A nanobody against a Zobellviridae head-closure protein

The starting design was a nanobody seated on the loops and neighbouring strands of a head-closure protein from an unclassified Zobellviridae virus. All structures and binding outcomes here were computed, not measured.

Target sequence: MARESITTGATGGNKRRAATHYGRRVNDTEHLAKLHLKHGEEVLEVTFRYDTFPALGEDELILRIPQYAQVQSARLQVTVPFVGGDALKVGTGDSEGGNLSEVSLVTETDAPVADIGAIGAIIDGTGTLVGGNAIPDERQVYVTQDGTFTAGEATLTVIYRRYVDRADQFNDDL

Starting nanobody: EVQLVESGGGLVQAGGSLRLSCVASGIPFGNYFHAWYRQPPGNERDWVATILRTRTRYADSVKGRFTVSRDNAKNTLYLQMNSLEPEDTATYYCWDQARSIWGQGTLVTVSS

Computed backbone of the complex, before any changes:
């Protein structure tokens, strides 16, 4: 199946919208079990430094979780140890700054400096959206810190599955 | 200790102008995302304007009347409010996204 898809950069982010994410592939037809929906997993990925956090309100912000998506995981992988601060947090909000939820993906207890101060650390977020219900509204992802870091670099990867193709279908089923 | 302190609020007649300031202490603002929000009496906090680097965005209700700016040399975020209307009455807050810090707010009252 779609794997056939052709995706260059199978792990690509959403700026490669035309591409299906990873999967990974597989000629799979389907068997179906794991992949019969046309709502495959999509991956958002961004690398950021202690001084250039992803922000809300940018029209070019590529870190958007679409309507009716269910977040399956949010992970930080540290590539340069973080120093000086207390914790990282990853949250979501509207592009206009409403509906802020500062720890909906990664909480301060997931990513304290004791853990993200080591190169190669992998942090699996336990925020309220991870493994939760599909979200009816589009949300942007942003990063904040407790304390003030003076060094650090990490890659954030958010994997989500779109539950339905259209809001109307979702509403009719609810 | 990192703090944001708003000032410049007060009572003003409809059609008037005010300039709010938000001064950061303890750290420089830098190029991070900063925003102004407002909370009308008895209502939830609403977004007003944002600045990221030099790009600005505004809520529809204030476009053309309000201007946000930042002076990193003075570590100060500004909100210039013109043509004020009674609906602009609220406590105005500034926000530093990266550091998860809100100011304590400054009250603006617009009388008719």
């Amino acid at each position: 199946m779609a794997r056939e898809s052709i995706t260059t950069g199978a792990t690509g982010g959403n700026k490669r919208r035309a591409a299906t994410h990873y999967g990974r592939r597989v000629n799979d037809t389907e068997h179906l079990a794991k992949l019969h929906l046309k709502h495959g997993e999509e991956v958002l990925e961004v690398t950021f430094r202690y001084d250039t956090f992803p922000a809300l309100g940018e029209d070019e912000l590529i870190l958007r979780i679409p309507q009716y998506a269910q977040v399956q995981s949010a992970r930080l992988q540290v590539t340069v140890p973080f120093v000086g601060g207390d914790a990282l947090k990853v949250g979501t909000g509207d592009s206009e700054g409403g509906n802020l939820s500062e720890v909906s993906l990664v909480t301060e207890t997931d990513a304290p400096v004791a853990d993200i101060g080591a190169i190669g650390a992998i942090i699996d977020g336990t925020g309220t959206l991870v493994g939760g219900n599909a979200i009816p509204d589009e949300r942007q992802v942003y990063v904040t810190q407790d304390g003030t870091f003076t060094a650090g670099e990490a890659t954030l990867t958010v994997i989500y599955r779109r539950y339905v193709d259209r809001a109307d279908q979702f509403n009719d089923d609810l | 200790e990192v703090q944001l302190v708003e000032s410049g609020g007060g009572l003003v007649q409809a059609g008037g102008s005010l300039r709010l300031s938000c001064v950061a202490s303890g750290i420089p603002f830098g190029n991070y995302f900063h925003a102004w929000y407002r909370q009308p009496p008895g209502n939830e906090r609403d977004w007003v304007a944002t600045i990221l680097r030099t790009r600005t965005r505004y809520a529809d209700s204030v476009k053309g009347r309000f201007t946000v700016s930042r002076d990193n040399a003075k570590n100060t975020l500004y909100l210039q409010m013109n043509s004020l209307e009674p609906e602009d009455t609220a406590t105005y807050y500034c926000w530093d996204q990266a550091r998860s810090i809100w100011g304590q707010g400054t009250l603006v009252t617009v009388s008719s």

Numbering runs sequentially along each chain, not by an antibody scheme. The nanobody's CDR1 and CDR2 lay along the target loop from Tyr50 to Glu60, with two arginines facing its acidic end. CDR3 bridged that loop and the target strand from Tyr142 to Gln145, while framework Tyr37 and Trp47 rested near target Gly97. Each round tested two replacements on the best design so far, the incumbent.

1. Binder Arg55 went to Tyr and Gln97 to Trp. The arginine had formed salt bridges with target Glu58 and Glu60, and the glutamine had hydrogen-bonded to the target backbone at Pro54, Leu56 and Val143. With these replacements, the binder was predicted to bind less avidly, and the start remained the incumbent. No reliable pose emerged. Losing the charge could have hurt, as could putting an indole where a small amide tied two target segments together.

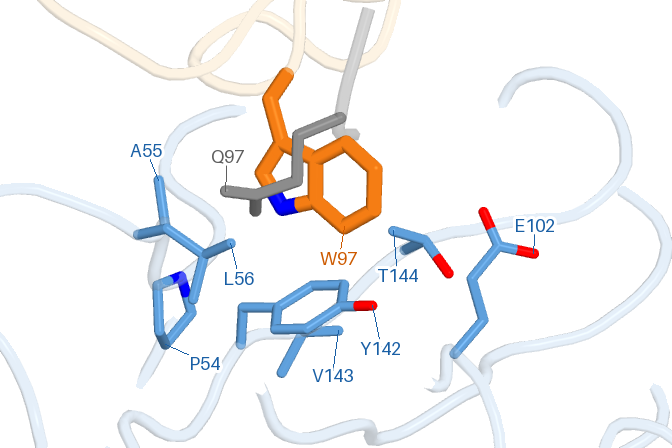
Gln97 to Trp near target Pro54, Leu56 and Val143, with the old side chain gray, the new one orange and target residues blue. In every panel, a dashed line is a polar contact in that particular model; the discussion ignores those that don't recur across predictions.

2. Binder Arg55 went to Lys and Arg57 to Phe. The first had paired with target Glu58 and Glu60, the second with Asp59. Predicted affinity went down, and the pair was dropped. The variant could not be placed with confidence. Lysine keeps the charge but lacks arginine's forked hydrogen-bonding group, and phenylalanine offers a carboxylate little, so either may have loosened the hold on this acidic stretch.

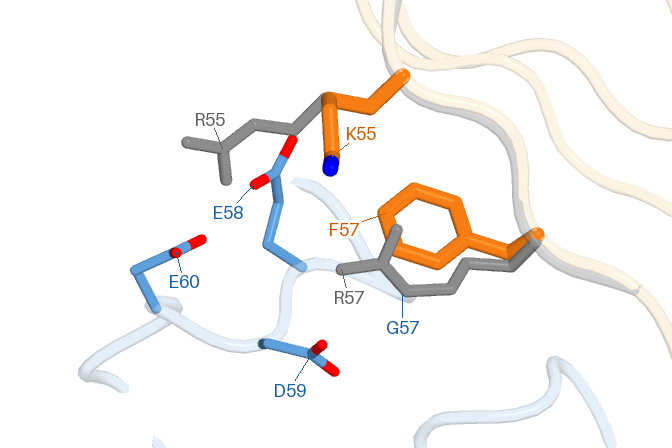
Arg55 to Lys and Arg57 to Phe beside target Glu58, Asp59 and Glu60.

3. Binder Phe33 went to Leu and Leu52 to Tyr. Both had leaned on target Ala55, with Phe33 also reaching Leu56 and Leu52 reaching Glu58. The pair appeared beneficial to predicted binding and became the incumbent. Both new residues still met Ala55, and Tyr52 hydrogen-bonded to the backbone of target Phe53. The pose shifted, bringing binder Tyr32 to target Phe53 and Gln145 while binder Gln97 lost its bond to Pro54. The gain may have come from this reseating as much as from either side chain.

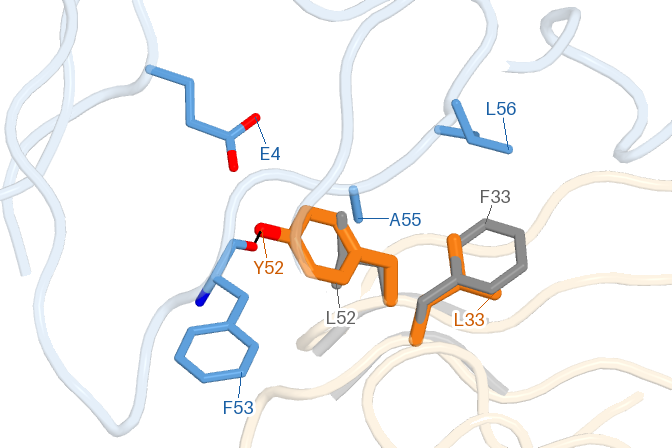
Phe33 to Leu and Leu52 to Tyr with target Phe53, Ala55 and Leu56.

4. Binder Arg55 went to Gly and Ala98 to Thr. Arg55 had been paired with target Glu60, while Ala98 sat against target Phe53 and shared a backbone hydrogen bond with Gln145. The variant lost a great deal of predicted affinity and was set aside. It had no dependable pose. Glycine cannot form a salt bridge, and a branched threonine may have crowded the close approach of the two backbones.

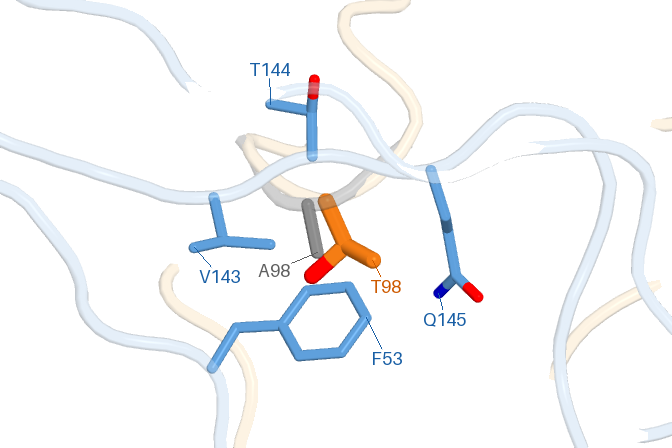
Ala98 to Thr beside target Phe53, Thr144 and Gln145.

5. Binder Leu33, which touched target Ala55, went back to Phe, and Ala98, between target Phe53 and Gln145, went to Ile. The variant looked like a far worse binder than the incumbent in the prediction and was not kept. Its placement was uncertain. Phe33 had been accommodated in the starting pose, so I suspected the extra bulk at position 98, though the two were not separated.

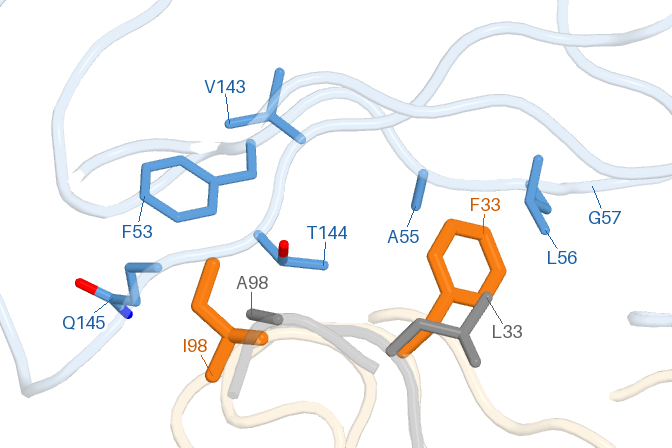
Leu33 to Phe and Ala98 to Ile among target Phe53, Ala55 and Gln145.

6. Binder Leu33 went to Met and Arg55 to Trp, changing the residues that met target Ala55 and Glu60, respectively. With this pair, the binder was expected to bind much less avidly, so the incumbent stood. No convincing complex formed. Methionine is a modest change from leucine, which made a large neutral ring beside the target's carboxylates the likelier problem.

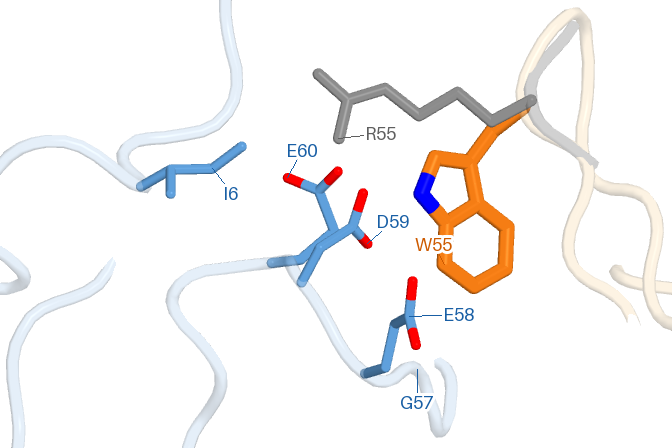
Arg55 to Trp near target Glu58, Asp59 and Glu60.

7. Binder Asn31 went to Tyr and Tyr32 to Glu. Asn31 had only grazed target Asp51, whereas Tyr32 lay against Asp51 and Phe53 and hydrogen-bonded to Gln145 and the Tyr50 backbone. Computed affinity fell sharply, and both were discarded. There was no trustworthy pose to inspect. A glutamate next to target Asp51 would plausibly be repelled, although the new tyrosine may also have interfered.

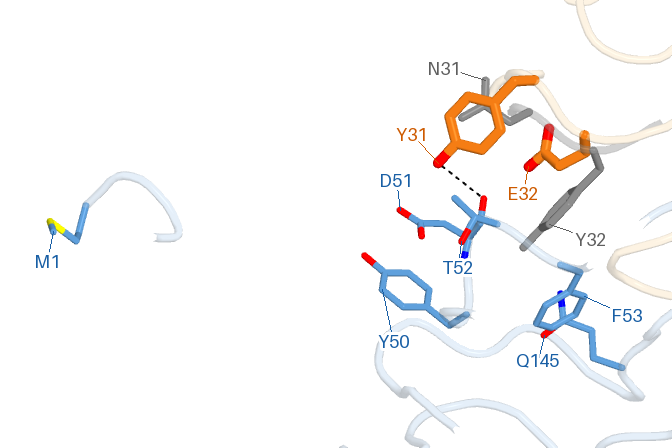
Asn31 to Tyr and Tyr32 to Glu with target Tyr50, Asp51, Phe53 and Gln145.

8. Binder Arg55 to Lys and Arg57 to Phe were tried again, now on the round 3 design, where the arginines paired with target Glu60 and Glu58, respectively. The replacements appeared strongly detrimental to modelled binding and were rejected. Again the binder found no settled position, suggesting that the reseated interface still depended on at least one of these arginines.

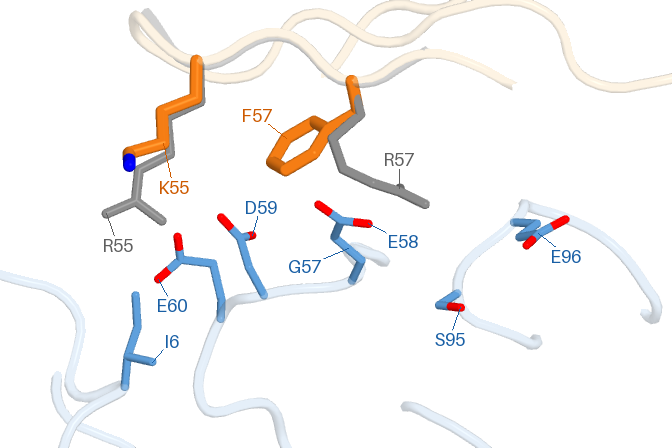
Arg55 to Lys and Arg57 to Phe facing target Gly57, Glu58, Asp59 and Glu60.

9. Binder Tyr52 went to Leu and Ala98 to Gln. The tyrosine had met target Ala55 and bonded to the Phe53 backbone, and the alanine had adjoined Phe53 and Gln145. The variant was predicted to lose much of its affinity, leaving the incumbent unchanged. No pose was well supported. Leucine had already served at position 52 in the start, so suspicion fell again on enlarging Ala98.

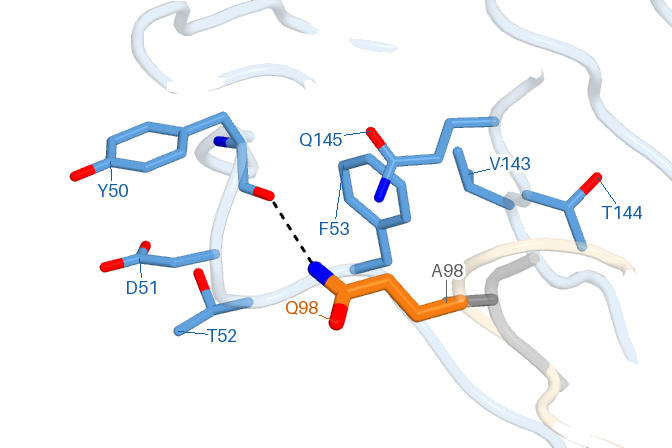
Ala98 to Gln near target Phe53, Thr144 and Gln145.

10. Binder Ile27 went to Gln and Tyr32 to Gln. Ile27 had brushed target Thr148, and Tyr32 had engaged Tyr50, Asp51, Phe53 and Gln145. In the model, the variant looked like a better binder than the incumbent and replaced it. The pose shifted, and Gln27 settled against Thr148. Gln32 gave up Gln145 but hydrogen-bonded to the target backbone at both Tyr50 and Phe53, lying along Asp51 and Thr52. A neutral amide, able to donate and accept, probably suited this exposed backbone, though Gln27 may have contributed.

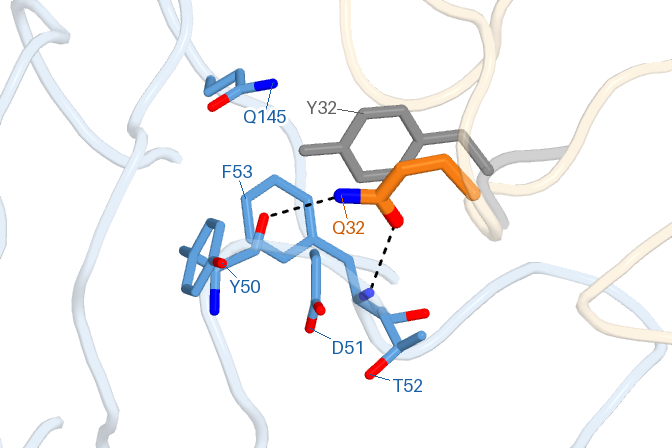
Tyr32 to Gln beside target Tyr50, Asp51, Thr52 and Phe53.

11. Binder Leu33 went to Gly and Arg57 to Tyr. Leu33 had rested on target Ala55, while Arg57 lay against Gly57 and formed a salt bridge with Glu58. With these replacements, the binder was predicted to bind more avidly, and both were carried forward. Gly33 scarcely reached Ala55, but Tyr57 spread across target Gly57, Glu58 and Asp59. Binder Trp47 gained contact with Gly57, and Tyr37 moved its backbone bond from target Glu96 to Gly97. Evidently this salt bridge was replaceable, perhaps because a flat ring fitted the loop once position 33 was emptied.

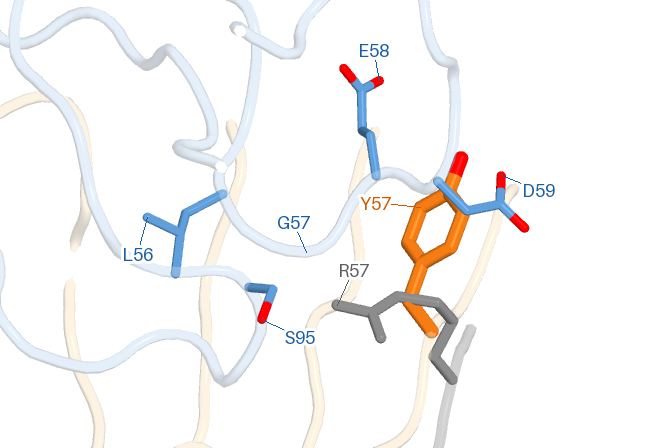
Leu-free view aside, Arg57 to Tyr is shown with target Gly57, Glu58 and Asp59.

12. Binder Gln32 went to Thr and Ser100 to Asn. Gln32 had held the target backbone at Tyr50 and Phe53, and Ser100 had hydrogen-bonded to target Glu102. Predicted affinity dropped steeply, and the round 11 design stayed. Asn100 preserved the Glu102 bond, but Thr32 made only glancing contact with Asp51, and binder Tyr52 and Arg53 each lost a contact on the same loop. Threonine was probably too short to span the backbone groups.

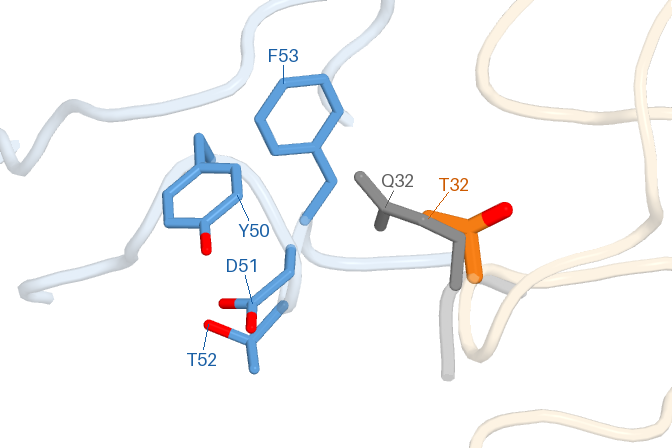
Gln32 to Thr with target Tyr50, Asp51, Thr52 and Phe53.

13. Binder Thr50 went to Ala and Tyr57 to Phe, each shedding a hydroxyl. Thr50 had hydrogen-bonded to the backbone of target Leu56, and Tyr57 had covered Gly57 through Asp59. The pair appeared highly detrimental to computed binding and was not retained. Phe57 covered the same residues, whereas Ala50 made no lasting contact, and a new salt bridge from binder Arg55 to target Asp59 did not compensate. The lost Thr50 bond was the more visible explanation, but the tyrosine hydroxyl may have mattered too.

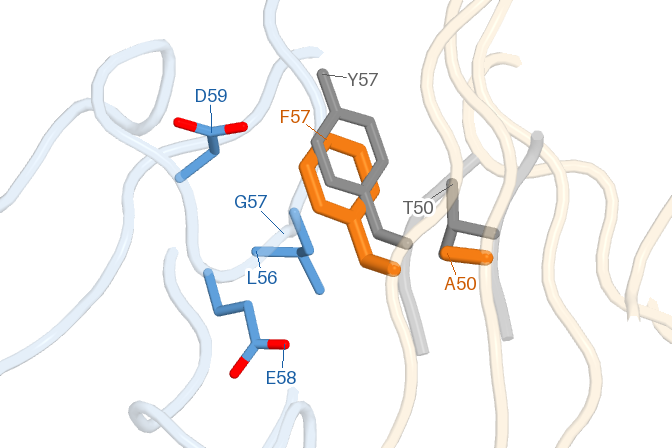
Thr50 to Ala and Tyr57 to Phe along target Leu56 to Asp59.

14. Binder Arg53, which lay against target Thr52, went to Ser, and Arg99, hydrogen-bonded to target Thr148, went to Lys. The variant suffered a large loss of predicted affinity, and the incumbent held. Ser53 had no stable partner, Lys99 only skimmed Gln145 and Thr148, and binder Gln32 came away from Thr52. Since lysine preserved the charge, reach and hydrogen-bond geometry seemed to count for more at position 99.

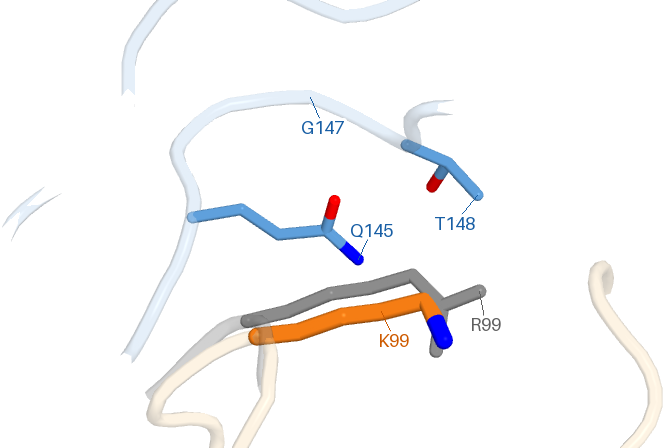
Arg99 to Lys near target Gln145, Gly147 and Thr148.

15. Binder Gln32 went to Thr and Ala98 to Tyr. The glutamine had run along target Tyr50 to Phe53, and the alanine had nestled by Phe53 and Gln145. The variant looked, by prediction, like a much poorer binder than the incumbent and was discarded. Unlike the earlier Thr32 variant, it yielded no credible pose, consistent with a ring at position 98 adding a steric problem.

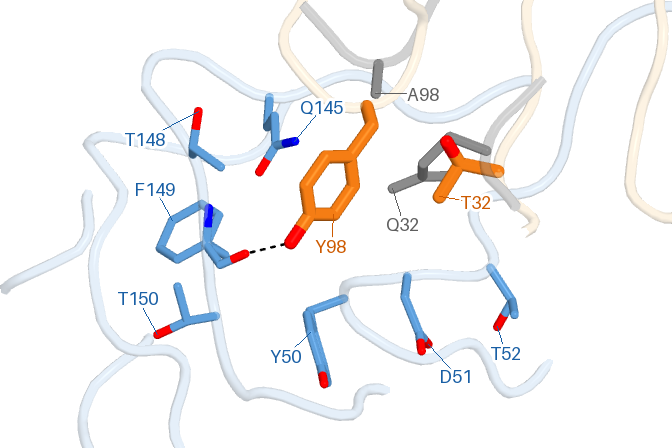
Gln32 to Thr and Ala98 to Tyr near target Tyr50, Asp51, Gln145 and Thr148.

16. Binder Tyr52 went to Leu and Thr54 to Asp. Tyr52 had bonded to the target backbone at Thr52 and Phe53 and touched Ala55 and Glu58, while Thr54 had no regular partner. With this pair, the binder was expected to bind more avidly, and it became the incumbent. Leu52 lost those bonds but still met target Thr52, Ala55 and Glu58, and Asp54 stayed clear of the target. Binder Gln32 gained a backbone-to-backbone bond with target Asp51. The smaller leucine may have let the loop settle, but the contacts did not fully explain the gain.

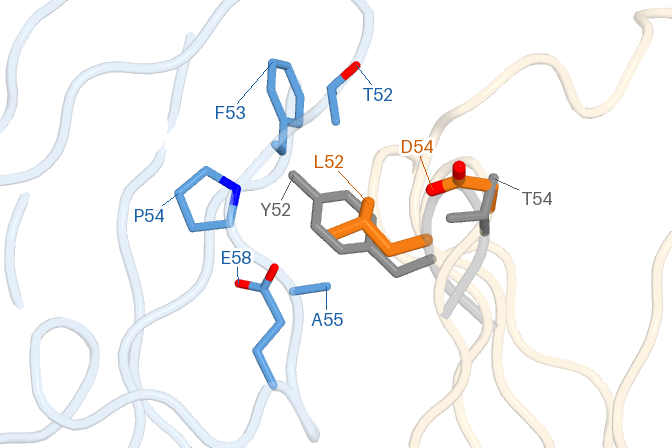
Tyr52 to Leu and Thr54 to Asp beside target Thr52, Phe53, Ala55 and Glu58.

The round 16 design was the best overall, with a confidently modelled interface and far better predicted binding than the start. It carried Gln27, Gln32, Gly33, Asp54 and Tyr57, with Leu52 restored.

Final nanobody: EVQLVESGGGLVQAGGSLRLSCVASGQPFGNQGHAWYRQPPGNERDWVATILRDRTYYADSVKGRFTVSRDNAKNTLYLQMNSLEPEDTATYYCWDQARSIWGQGTLVTVSS

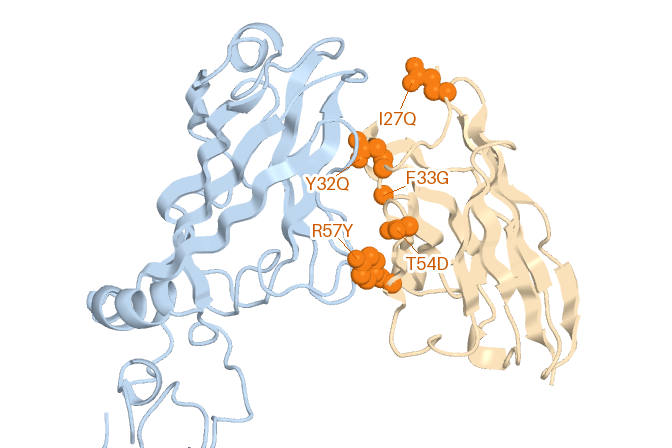
The final complex, target pale blue and binder pale orange, with side chains that differ from the start as orange spheres.

The predictions favored a binder that hydrogen-bonded to the target's exposed loop backbone: Gln32 to Tyr50 and Phe53, Thr50 to Leu56, Gln97 to Pro54, Leu56 and Val143, and Tyr37 to Gly97. Around these, they favored hydrophobic or aromatic cover, with binder Leu52 at target Ala55, Tyr57 and Trp47 at Gly57, and the untested Trp95 against Leu56, Leu100 and Tyr142. Binder Arg53, Arg99 and Ser100 supplied polar contacts to target Thr52, Thr148 and Glu102, and position 33 needed no side chain.

The predictions argued against enlarging binder Ala98, putting an acidic or short residue at position 32, or removing the hydroxyls at 50 and 57 together. Every variant lacking Arg55 also fared worse, although that residue was not among the final contacts. Because replacements always came in pairs, these preferences remained inferences about individual positions.